A nanobody against a DUF3168 domain-containing protein

The surface this nanobody covers lies mainly on the strands of a DUF3168 domain-containing protein from Reyranella sp. It offers small and hydrophobic side chains, a polar stretch rich in acidic residues, and a few basic groups. Every structure and outcome here is computed, and none has been confirmed by experiment.

Target sequence, which may be a single domain of the protein: MAEFVPNQLTVRERALAALEQVIRTQPVGDYGFAWDLVVRAPLRDWAYRKQRSLGIFDGRETKRDLHMVRECSLTVALEIKLVVQSSAQPSSEMNAYFGAVQRRLAEDPTLGGLVIDLVETSNDSDVEDENQRHVAGVILYTMKYRHSIKDPRRIV

Starting binder: QVQLQESGGGLVQAGGSLRLSCAASGSSISSNITGWYRQAPGKEREFVAAIGSRGNTSYADSVKGRFTISRDNAKNTVYLQMNSLKPEDTAVYYCAVLDWRGDFEFYWGQGTQVTVSS

This is the structural model for those sequences.
């Protein structure tokens, strides 16, 4: 009797893992900072323990079938949590980090050929605590990718 | 529980206008991202427009200059003013909210049909 053990990742999971790795490994020399924390689907109680943290969340996915190919549009949310240093305006600081993410993902919007494209749709931000200078923001992306109708692990 | 109710869809001649409404409950549009998506038969759902808590807006290139998203925070309602409508705008239009200040989930309405005749 055997328990289910995944032996290959789906295209969706490989794309999300690649997205996480691309963000985590941005060159410090080119970007001027490194993220202190990059996580997938964190629990909602993750706290401001670091200066610059990013969480990746899967959203809703829609699909259409093109013969033997399933084309998927996945909404992905990138939440940014900052402890803003200095007297700089919090929204200006968040906009700079939005720009860094946008620039990083624009370097290769195909994630090494795993997806068709990765396109930003919207963003938002809010000050969570003015005294402690906690600022949160979110960027929404649409990730479009394809897999075989017969096997979601197979890139087509 | 977050619920979204679209209204304002219908049949219109090319060049005409429609205004869609999305009334939200269980989530505050003043604190979250609310937007419009559309899906034509046999096509993937595509982004149309969104408005964030700061009043910041974004639009798909295909509708920019013709559509305007707006909101009324007191009524917890988001609007999509669609001008200069074209047959390719024909689709079911869906209101959506990312409740990122709450449970960090996407919620969708049931959709409203917009049909633009030539």
């Amino acid at each position: 009797m055997a328990e289910f053990v995944p032996n290959q990742l789906t295209v969706r999971e490989r794309a999300l893992a690649a997205l996480e790795q691309v963000i985590r490994t941005q060159p410090v020399g080119d970007y001027g900072f490194a993220w202190d924390l990059v996580v997938r689907a964190p629990l909602r109680d993750w706290a401001y323990r670091k200066q610059r943290s990013l969480g990746i969340f899967d959203g809703r996915e829609t699909k259409r079938d093109l013969h033997m190919v399933r084309e998927c549009s996945l909404t992905v949310a990138l939440e940014i949590k900052l402890v803003v240093q200095s007297s700089a305006q919090p929204s200006s600081e968040m906009n700079a980090y939005f720009g860094a993410v946008q620039r990083r993902l624009a370097e290769d919007p195909t994630l090494g050929g795993l997806v068709i494209d990765l396109v930003e749709t919207s963003n938002d931000s809010d000050v969570e605590d003015e005294n402690q200078r906690h600022v949160a923001g979110v960027i929404l992306y649409t990730m479009k990718y394809r897999h075989s109708i017969k096997d979601p692990r197979r890139i087509v | 529980q977050v619920q979204l109710q679209e209204s304002g869809g219908g049949l219109v001649q090319a060049g005409g206008s429609l205004r869609l409404s999305c009334a939200a409950s269980g989530s505050s549009i003043s604190s979250n991202i609310t937007g419009w998506y559309r899906q034509a038969p046999g096509k993937e759902r595509e982004f149309v427009a969104a408005i964030g808590s700061r009043g910041n807006t974004s639009y798909a290139d295909s509708v920019k200059g013709r559509f305007t998203i707006s909101r009324d925070n007191a009524k917890n309602t988001v609007y999509l003013q669609m001008n200069s409508l074209k047959p390719e705008d024909t689709a079911v239009y869906y209101c959506a909210v990312l409740d990122w200040r709450g449970d960090f989930e996407f919620y969708w309405g049931q959709g409203t049909q917009v049909t633009v005749s030539s």

Residues are numbered sequentially along each chain, with no antibody numbering scheme. Each step makes a swap in the binder and compares it with the baseline, the best design so far.

1. Phe106Asp, compared with the starting baseline, is predicted to produce far looser binding. In the baseline, this CDR3 ring rests against target Gly59, Thr75 and Leu140. The variant has no reliable pose, so its contacts cannot be read. A likely explanation is that a short, charged side chain neither covers this largely nonpolar patch nor repays the cost of shedding its water. Phe106 stays.

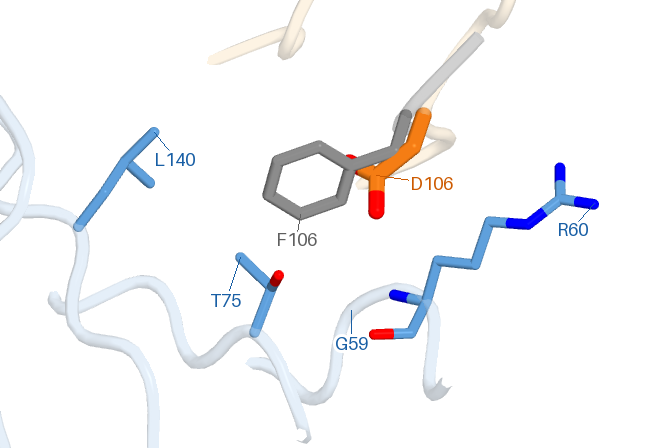
Phe106Asp laid onto the earlier design's pose near target Gly59, Arg60, Thr75 and Leu140, with the old side chain gray, the new one orange and the target's residues blue. In every panel, a dashed line is a polar contact in that particular model; the text counts only contacts that most of the models share.

2. Gly52Asn leaves the binder's predicted hold on the target tighter. The CDR2 glycine only grazes target Asp124, whereas asparagine lies against it and hydrogen-bonds to the backbone of target Asn123. Binder Ile33 also gains contact with target Ser122, although binder Ser53 and Asn56 lose their bonds to the backbone of target Ser125 and Asn123, respectively. The amide probably helps by filling spare room while pairing with the strand's backbone. Asn52 enters the baseline.

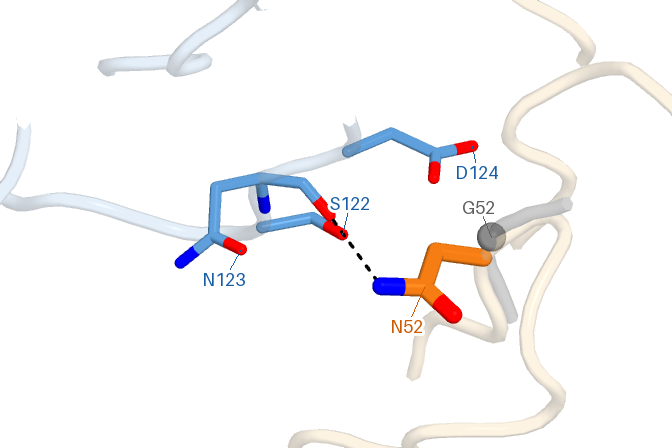
Gly52Asn beside target Ser122, Asn123 and Asp124.

3. For Phe106Ile, the prediction is weakened binding relative to the baseline. Phenylalanine touches target Gly59, Thr75 and Leu140, and its backbone hydrogen-bonds to target Arg60. Isoleucine keeps only the contact with Thr75. Hydrophobicity alone is apparently not enough, since a shorter, branched side chain cannot span the patch as a flat ring does. Phe106 is retained.

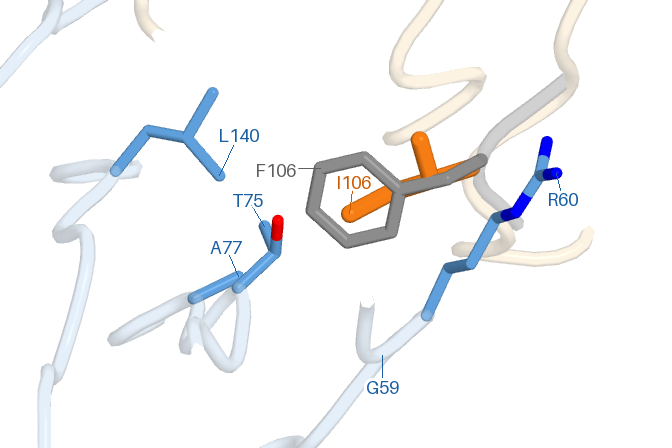
Phe106Ile with target Gly59, Arg60, Thr75, Ala77 and Leu140.

4. When it comes to Ser58Asn, predicted binding stays about where it was. Either side chain at this CDR2 position hydrogen-bonds to the backbone of target Thr121, which suggests that both do the same job. Elsewhere, binder Trp100 loses its bond to target Asp124, and binder Phe106 loses touch with target Gly59 and Leu140, so not every shifted contact shows up in the outcome. The baseline keeps Ser58.

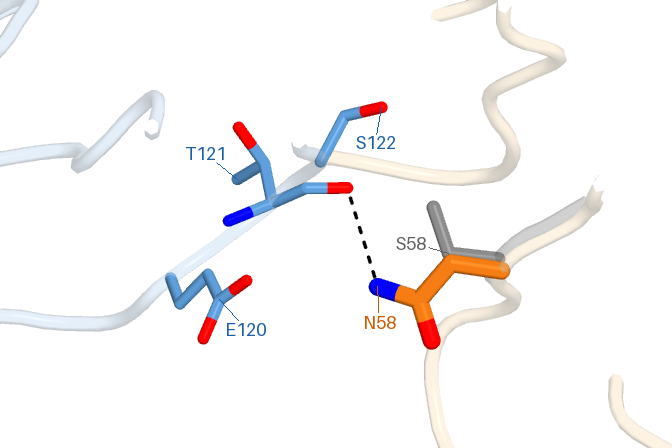
Ser58Asn next to target Glu120, Thr121 and Ser122.

5. Ile33Phe, set against the baseline, gives much looser binding in the prediction. The CDR1 isoleucine nestles against target Ser122, Asn123, Asp124 and Leu140, where the polar stretch meets the hydrophobic patch. With phenylalanine, the complex cannot be placed with confidence. The space may already be well filled, leaving no room for a larger, rigid ring. Ile33 stays.

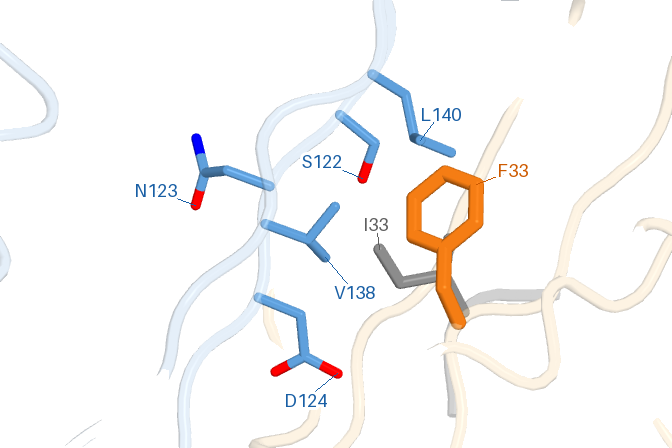
Ile33Phe among target Ser122, Asn123, Asp124, Val138 and Leu140.

6. Arg54Tyr leaves the modelled hold far looser. In the baseline, this CDR2 arginine hydrogen-bonds to target Ser125, between the acidic Asp124 and Asp126. The tyrosine variant yields no trustworthy pose. Trading a flexible, positive side chain for a neutral ring plausibly costs both fit and attraction to the acidic stretch. The swap is dropped.

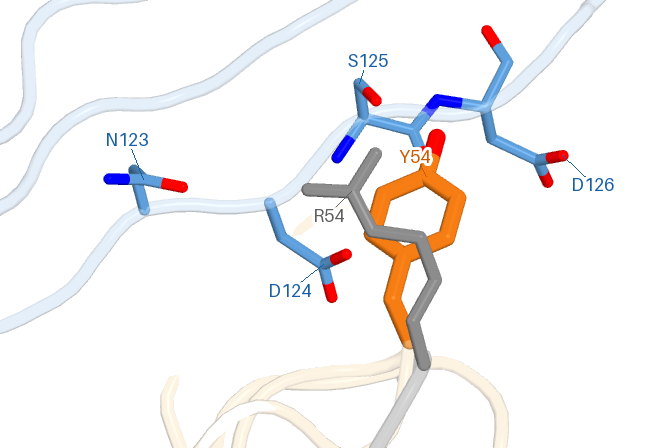
Arg54Tyr laid onto the earlier design's pose near target Asn123, Asp124, Ser125 and Asp126.

7. For Arg54Lys, the computed call is improved binding. Where arginine bonds only to target Ser125, lysine bonds to both that residue's side chain and its backbone, and forms a salt bridge with target Asp124. Binder Trp100 gives up its hydrogen bond to Asp124. Read alongside the tyrosine result, this suggests that the site favors a positive charge, and that lysine's compact tip fits here better than arginine's broad one. Lys54 joins Asn52 in the baseline.

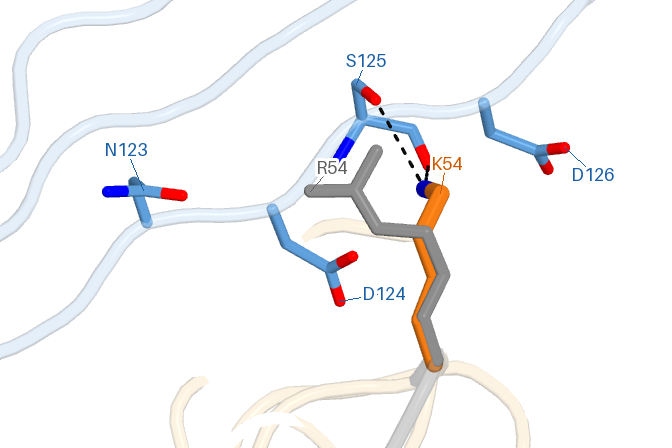
Arg54Lys beside target Asn123, Asp124, Ser125 and Asp126.

8. With Phe104Arg, binding is predicted to get worse. The CDR3 phenylalanine lies across target Phe57, Ala77, Glu79 and Val138. Arginine keeps contact with Phe57 and makes a salt bridge with Glu79, but loses Ala77 and Val138 and brings its charge close to target Lys81. Binder Glu44 gains a bond to target Ser73, and binder Phe106 a contact with target Arg60. These gains seem not to cover the lost nonpolar contact and the nearby like charge. Phe104 stays.

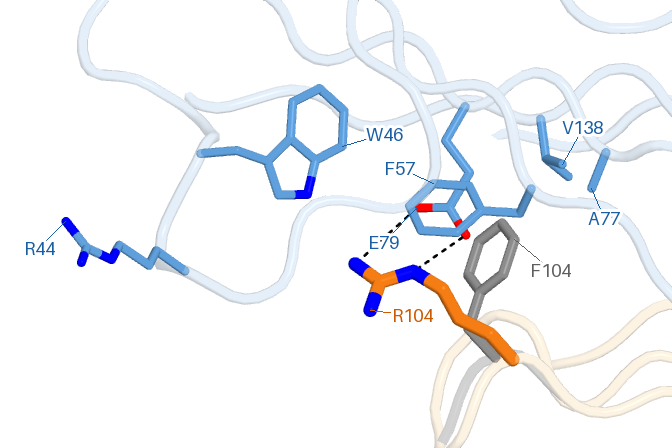
Phe104Arg with target Arg44, Trp46, Phe57, Ala77, Glu79 and Val138.

9. Phe106Tyr is expected to produce looser binding than the baseline. Phenylalanine here reaches target Gly59, Thr75, Ala77 and Leu140, while tyrosine keeps only Gly59 and Thr75. The added hydroxyl finds no hydrogen-bond partner on the target and may push the ring away from the nonpolar side chains. Together with aspartate and isoleucine, this points to a site that wants both the ring shape and an entirely nonpolar side chain. Phe106 remains.

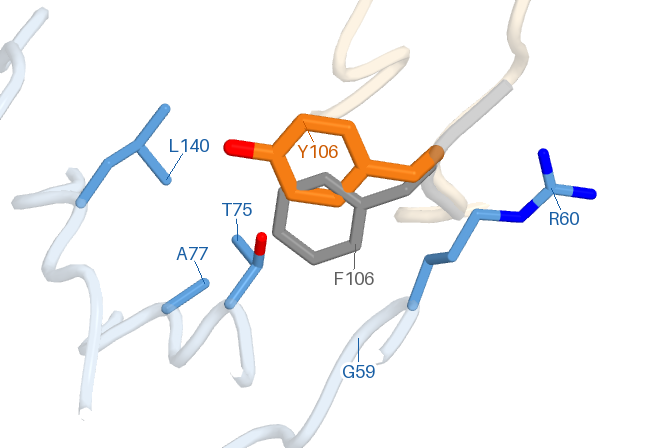
Phe106Tyr with target Gly59, Arg60, Thr75, Ala77 and Leu140.

10. Arg101Leu leaves the predicted hold much looser. The CDR3 arginine lies along target Asp126 and Glu128 and forms salt bridges with both. Leucine still touches Asp126, but has no charge to offer and no longer reaches Glu128. The loss of this charge pairing is the likely cause, since a hydrocarbon side chain is a poor partner for carboxylates. Arg101 is kept.

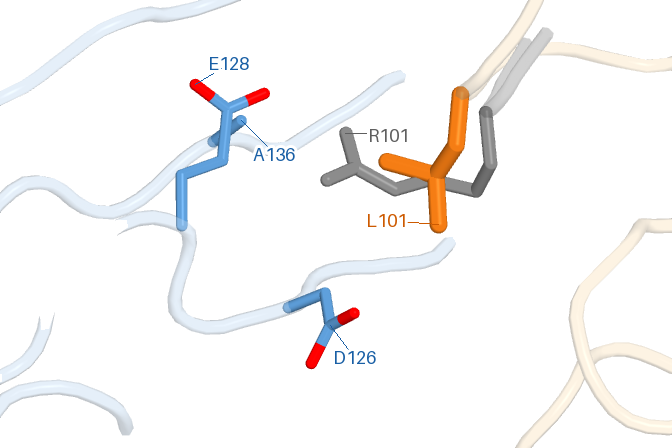
Arg101Leu near target Asp126, Glu128 and Ala136.

11. For Asn32Phe, the modelled call is weakened binding. Both the old and the new CDR1 side chain merely brush target Asp124, so the direct contacts do not explain the result. The neighboring binder residue, Ile33, does lose contact with target Ser122 and Asn123. The ring may therefore act indirectly, by shifting the loop that holds Ile33 in place. Asn32 stays.

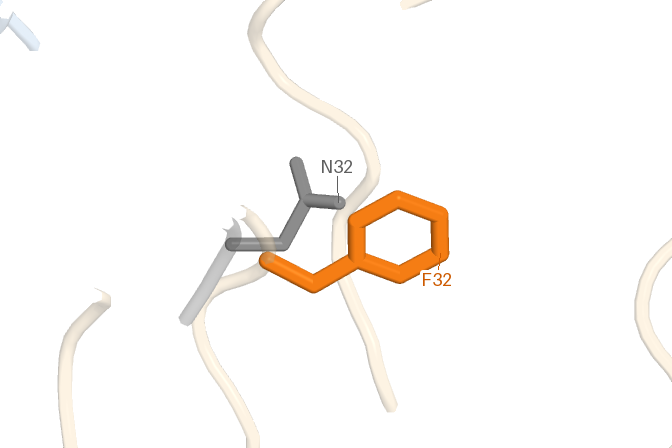
Asn32Phe, with no target residue close enough to be drawn.

12. As for Trp100Thr, predicted binding gets far worse. The CDR3 tryptophan spreads over target Asp124, Ser125 and Asp126 on one strand, and Ala136, Gly137 and Val138 on another. No dependable pose emerges for the threonine variant. Small residues such as alanine and glycine leave room for a broad ring to lie close to the backbone, and threonine is probably much too small to fill that room. Trp100 is retained.

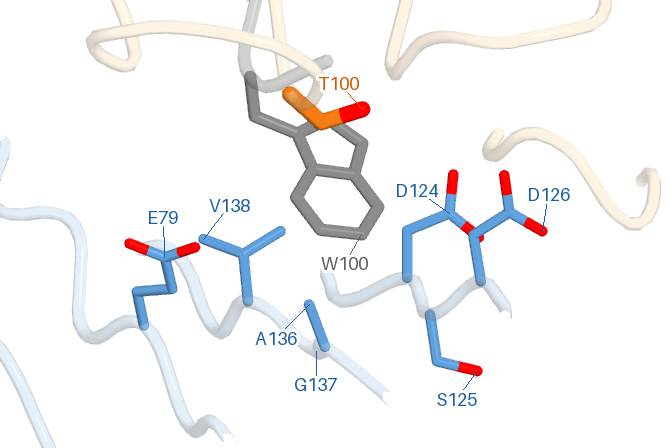
Trp100Thr with target Glu79, Asp124, Ser125, Asp126, Ala136, Gly137 and Val138.

13. Asn52Ser, compared with the baseline, produces far looser predicted binding. Serine still touches target Asp124 but lacks asparagine's hydrogen bond to the backbone of target Asn123. Binder Lys54 also loses its salt bridge with Asp124 and its bond to the backbone of target Ser125. Neither glycine nor serine makes the Asn123 bond, which suggests that asparagine's reach matters, and here it may also help to position Lys54. The baseline keeps Asn52.

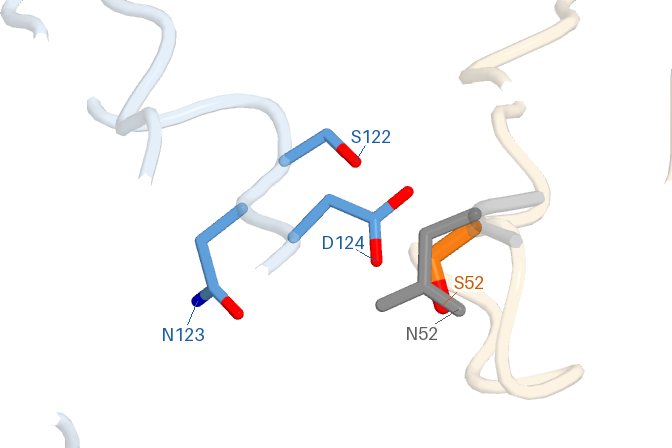
Asn52Ser beside target Ser122, Asn123 and Asp124.

14. Leu98Phe leaves the binder's computed hold tighter. The CDR3 leucine touches only target Leu140, while phenylalanine extends to target Ala77 and Val138 as well. Binder Phe104 gives up its own contact with Val138, and binder Phe106 gains one with target Arg60. The larger ring appears to fill space over the hydrophobic patch that leucine leaves open. Phe98 is carried forward with Asn52 and Lys54.

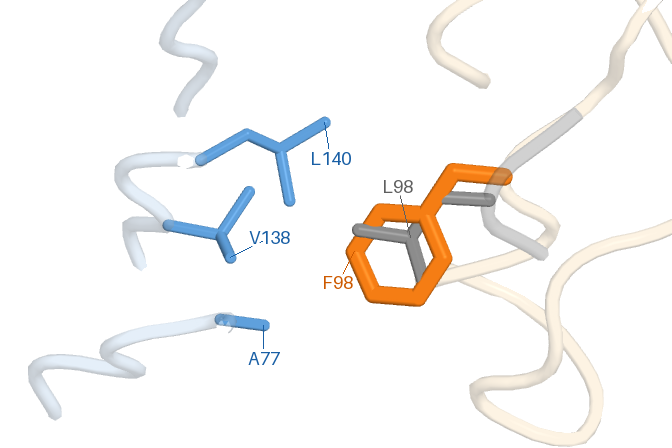
Leu98Phe against target Ala77, Val138 and Leu140.

15. For Phe104Arg, now made with Phe98 present, the prediction is weakened binding. Arginine again touches target Phe57 and pairs with target Glu79, but abandons target Ala77 and sits near the positive charge of target Lys81. Other binder residues lose contacts too: Phe98 with target Val138, Phe106 with target Gly59, and Trp108 with target Arg60. Seeing the same outcome in both settings supports the inference that a ring is worth more here than a salt bridge. Phe104 stays.

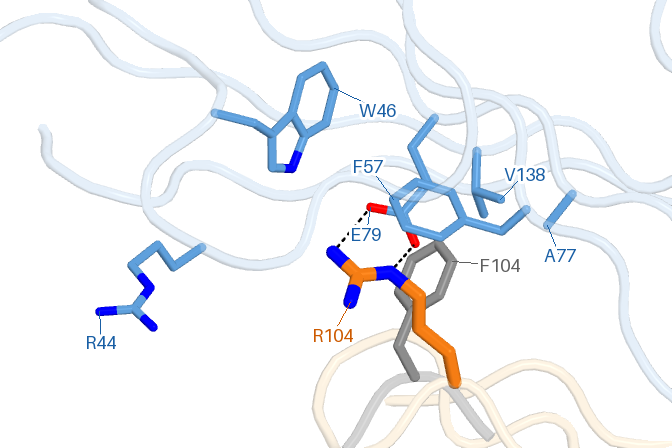
Phe104Arg with target Arg44, Trp46, Phe57, Ala77, Glu79 and Val138 around it.

16. When Ser58Asn is tried on the present baseline, predicted binding stays essentially where it was. Asparagine reproduces serine's hydrogen bond to the backbone of target Thr121, this time with no changes elsewhere. The position seems to accept either small polar side chain, and Ser58 is kept.

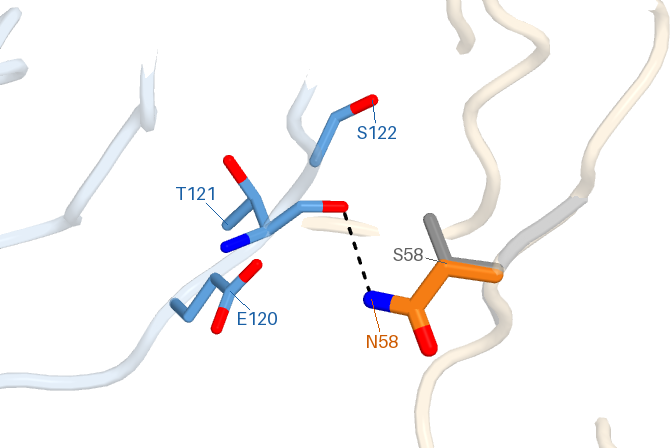
Ser58Asn alongside target Glu120, Thr121 and Ser122.

The best design overall carries Gly52Asn/Arg54Lys/Leu98Phe. It is predicted to bind far better than the starting binder, and its interface is modelled with confidence.

Final binder: QVQLQESGGGLVQAGGSLRLSCAASGSSISSNITGWYRQAPGKEREFVAAINSKGNTSYADSVKGRFTISRDNAKNTVYLQMNSLKPEDTAVYYCAVFDWRGDFEFYWGQGTQVTVSS

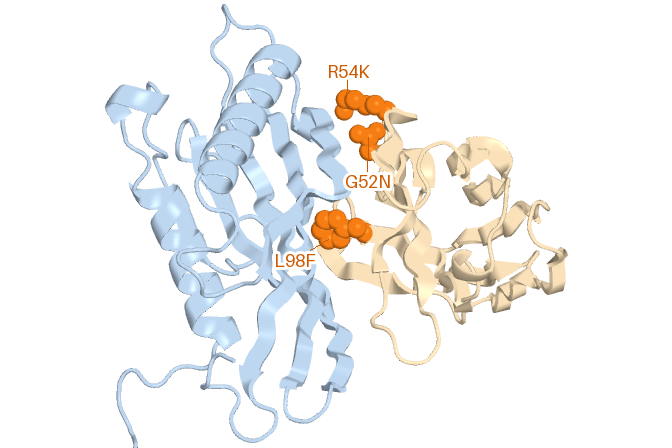
The whole final complex, with the target pale blue, the binder pale orange and the side chains that differ from the start shown as orange spheres.

On the largely nonpolar face formed by target Phe57, Gly59, Thr75, Ala77, Val138 and Leu140, the predictions favor phenylalanine at binder positions 98, 104 and 106. They also favor the broad ring of binder Trp100, reaching from the target's acidic stretch to Ala136, Gly137 and Val138, and the more compact binder Ile33 beside target Ser122 and Leu140.

Along the polar stretch, the predictions favor well-placed hydrogen bonds and positive charge: binder Asn52 for the backbone of target Asn123, binder Lys54 for target Asp124 and Ser125, and binder Arg101 for target Asp126 and Glu128. Serine and asparagine serve about equally at binder position 58. Binder Ser53 and the framework residues Glu44, Arg45, Phe47 and Trp108 also meet the target, but no swap tests their importance.

The predictions argue against replacing the binder's ring at 104 with arginine, even for a salt bridge, and against making position 106 charged, hydroxylated or aliphatic. They likewise discourage shrinking the side chains at binder positions 52 and 100, removing the positive charge at 54 or 101, and putting a bulky ring at 32 or 33.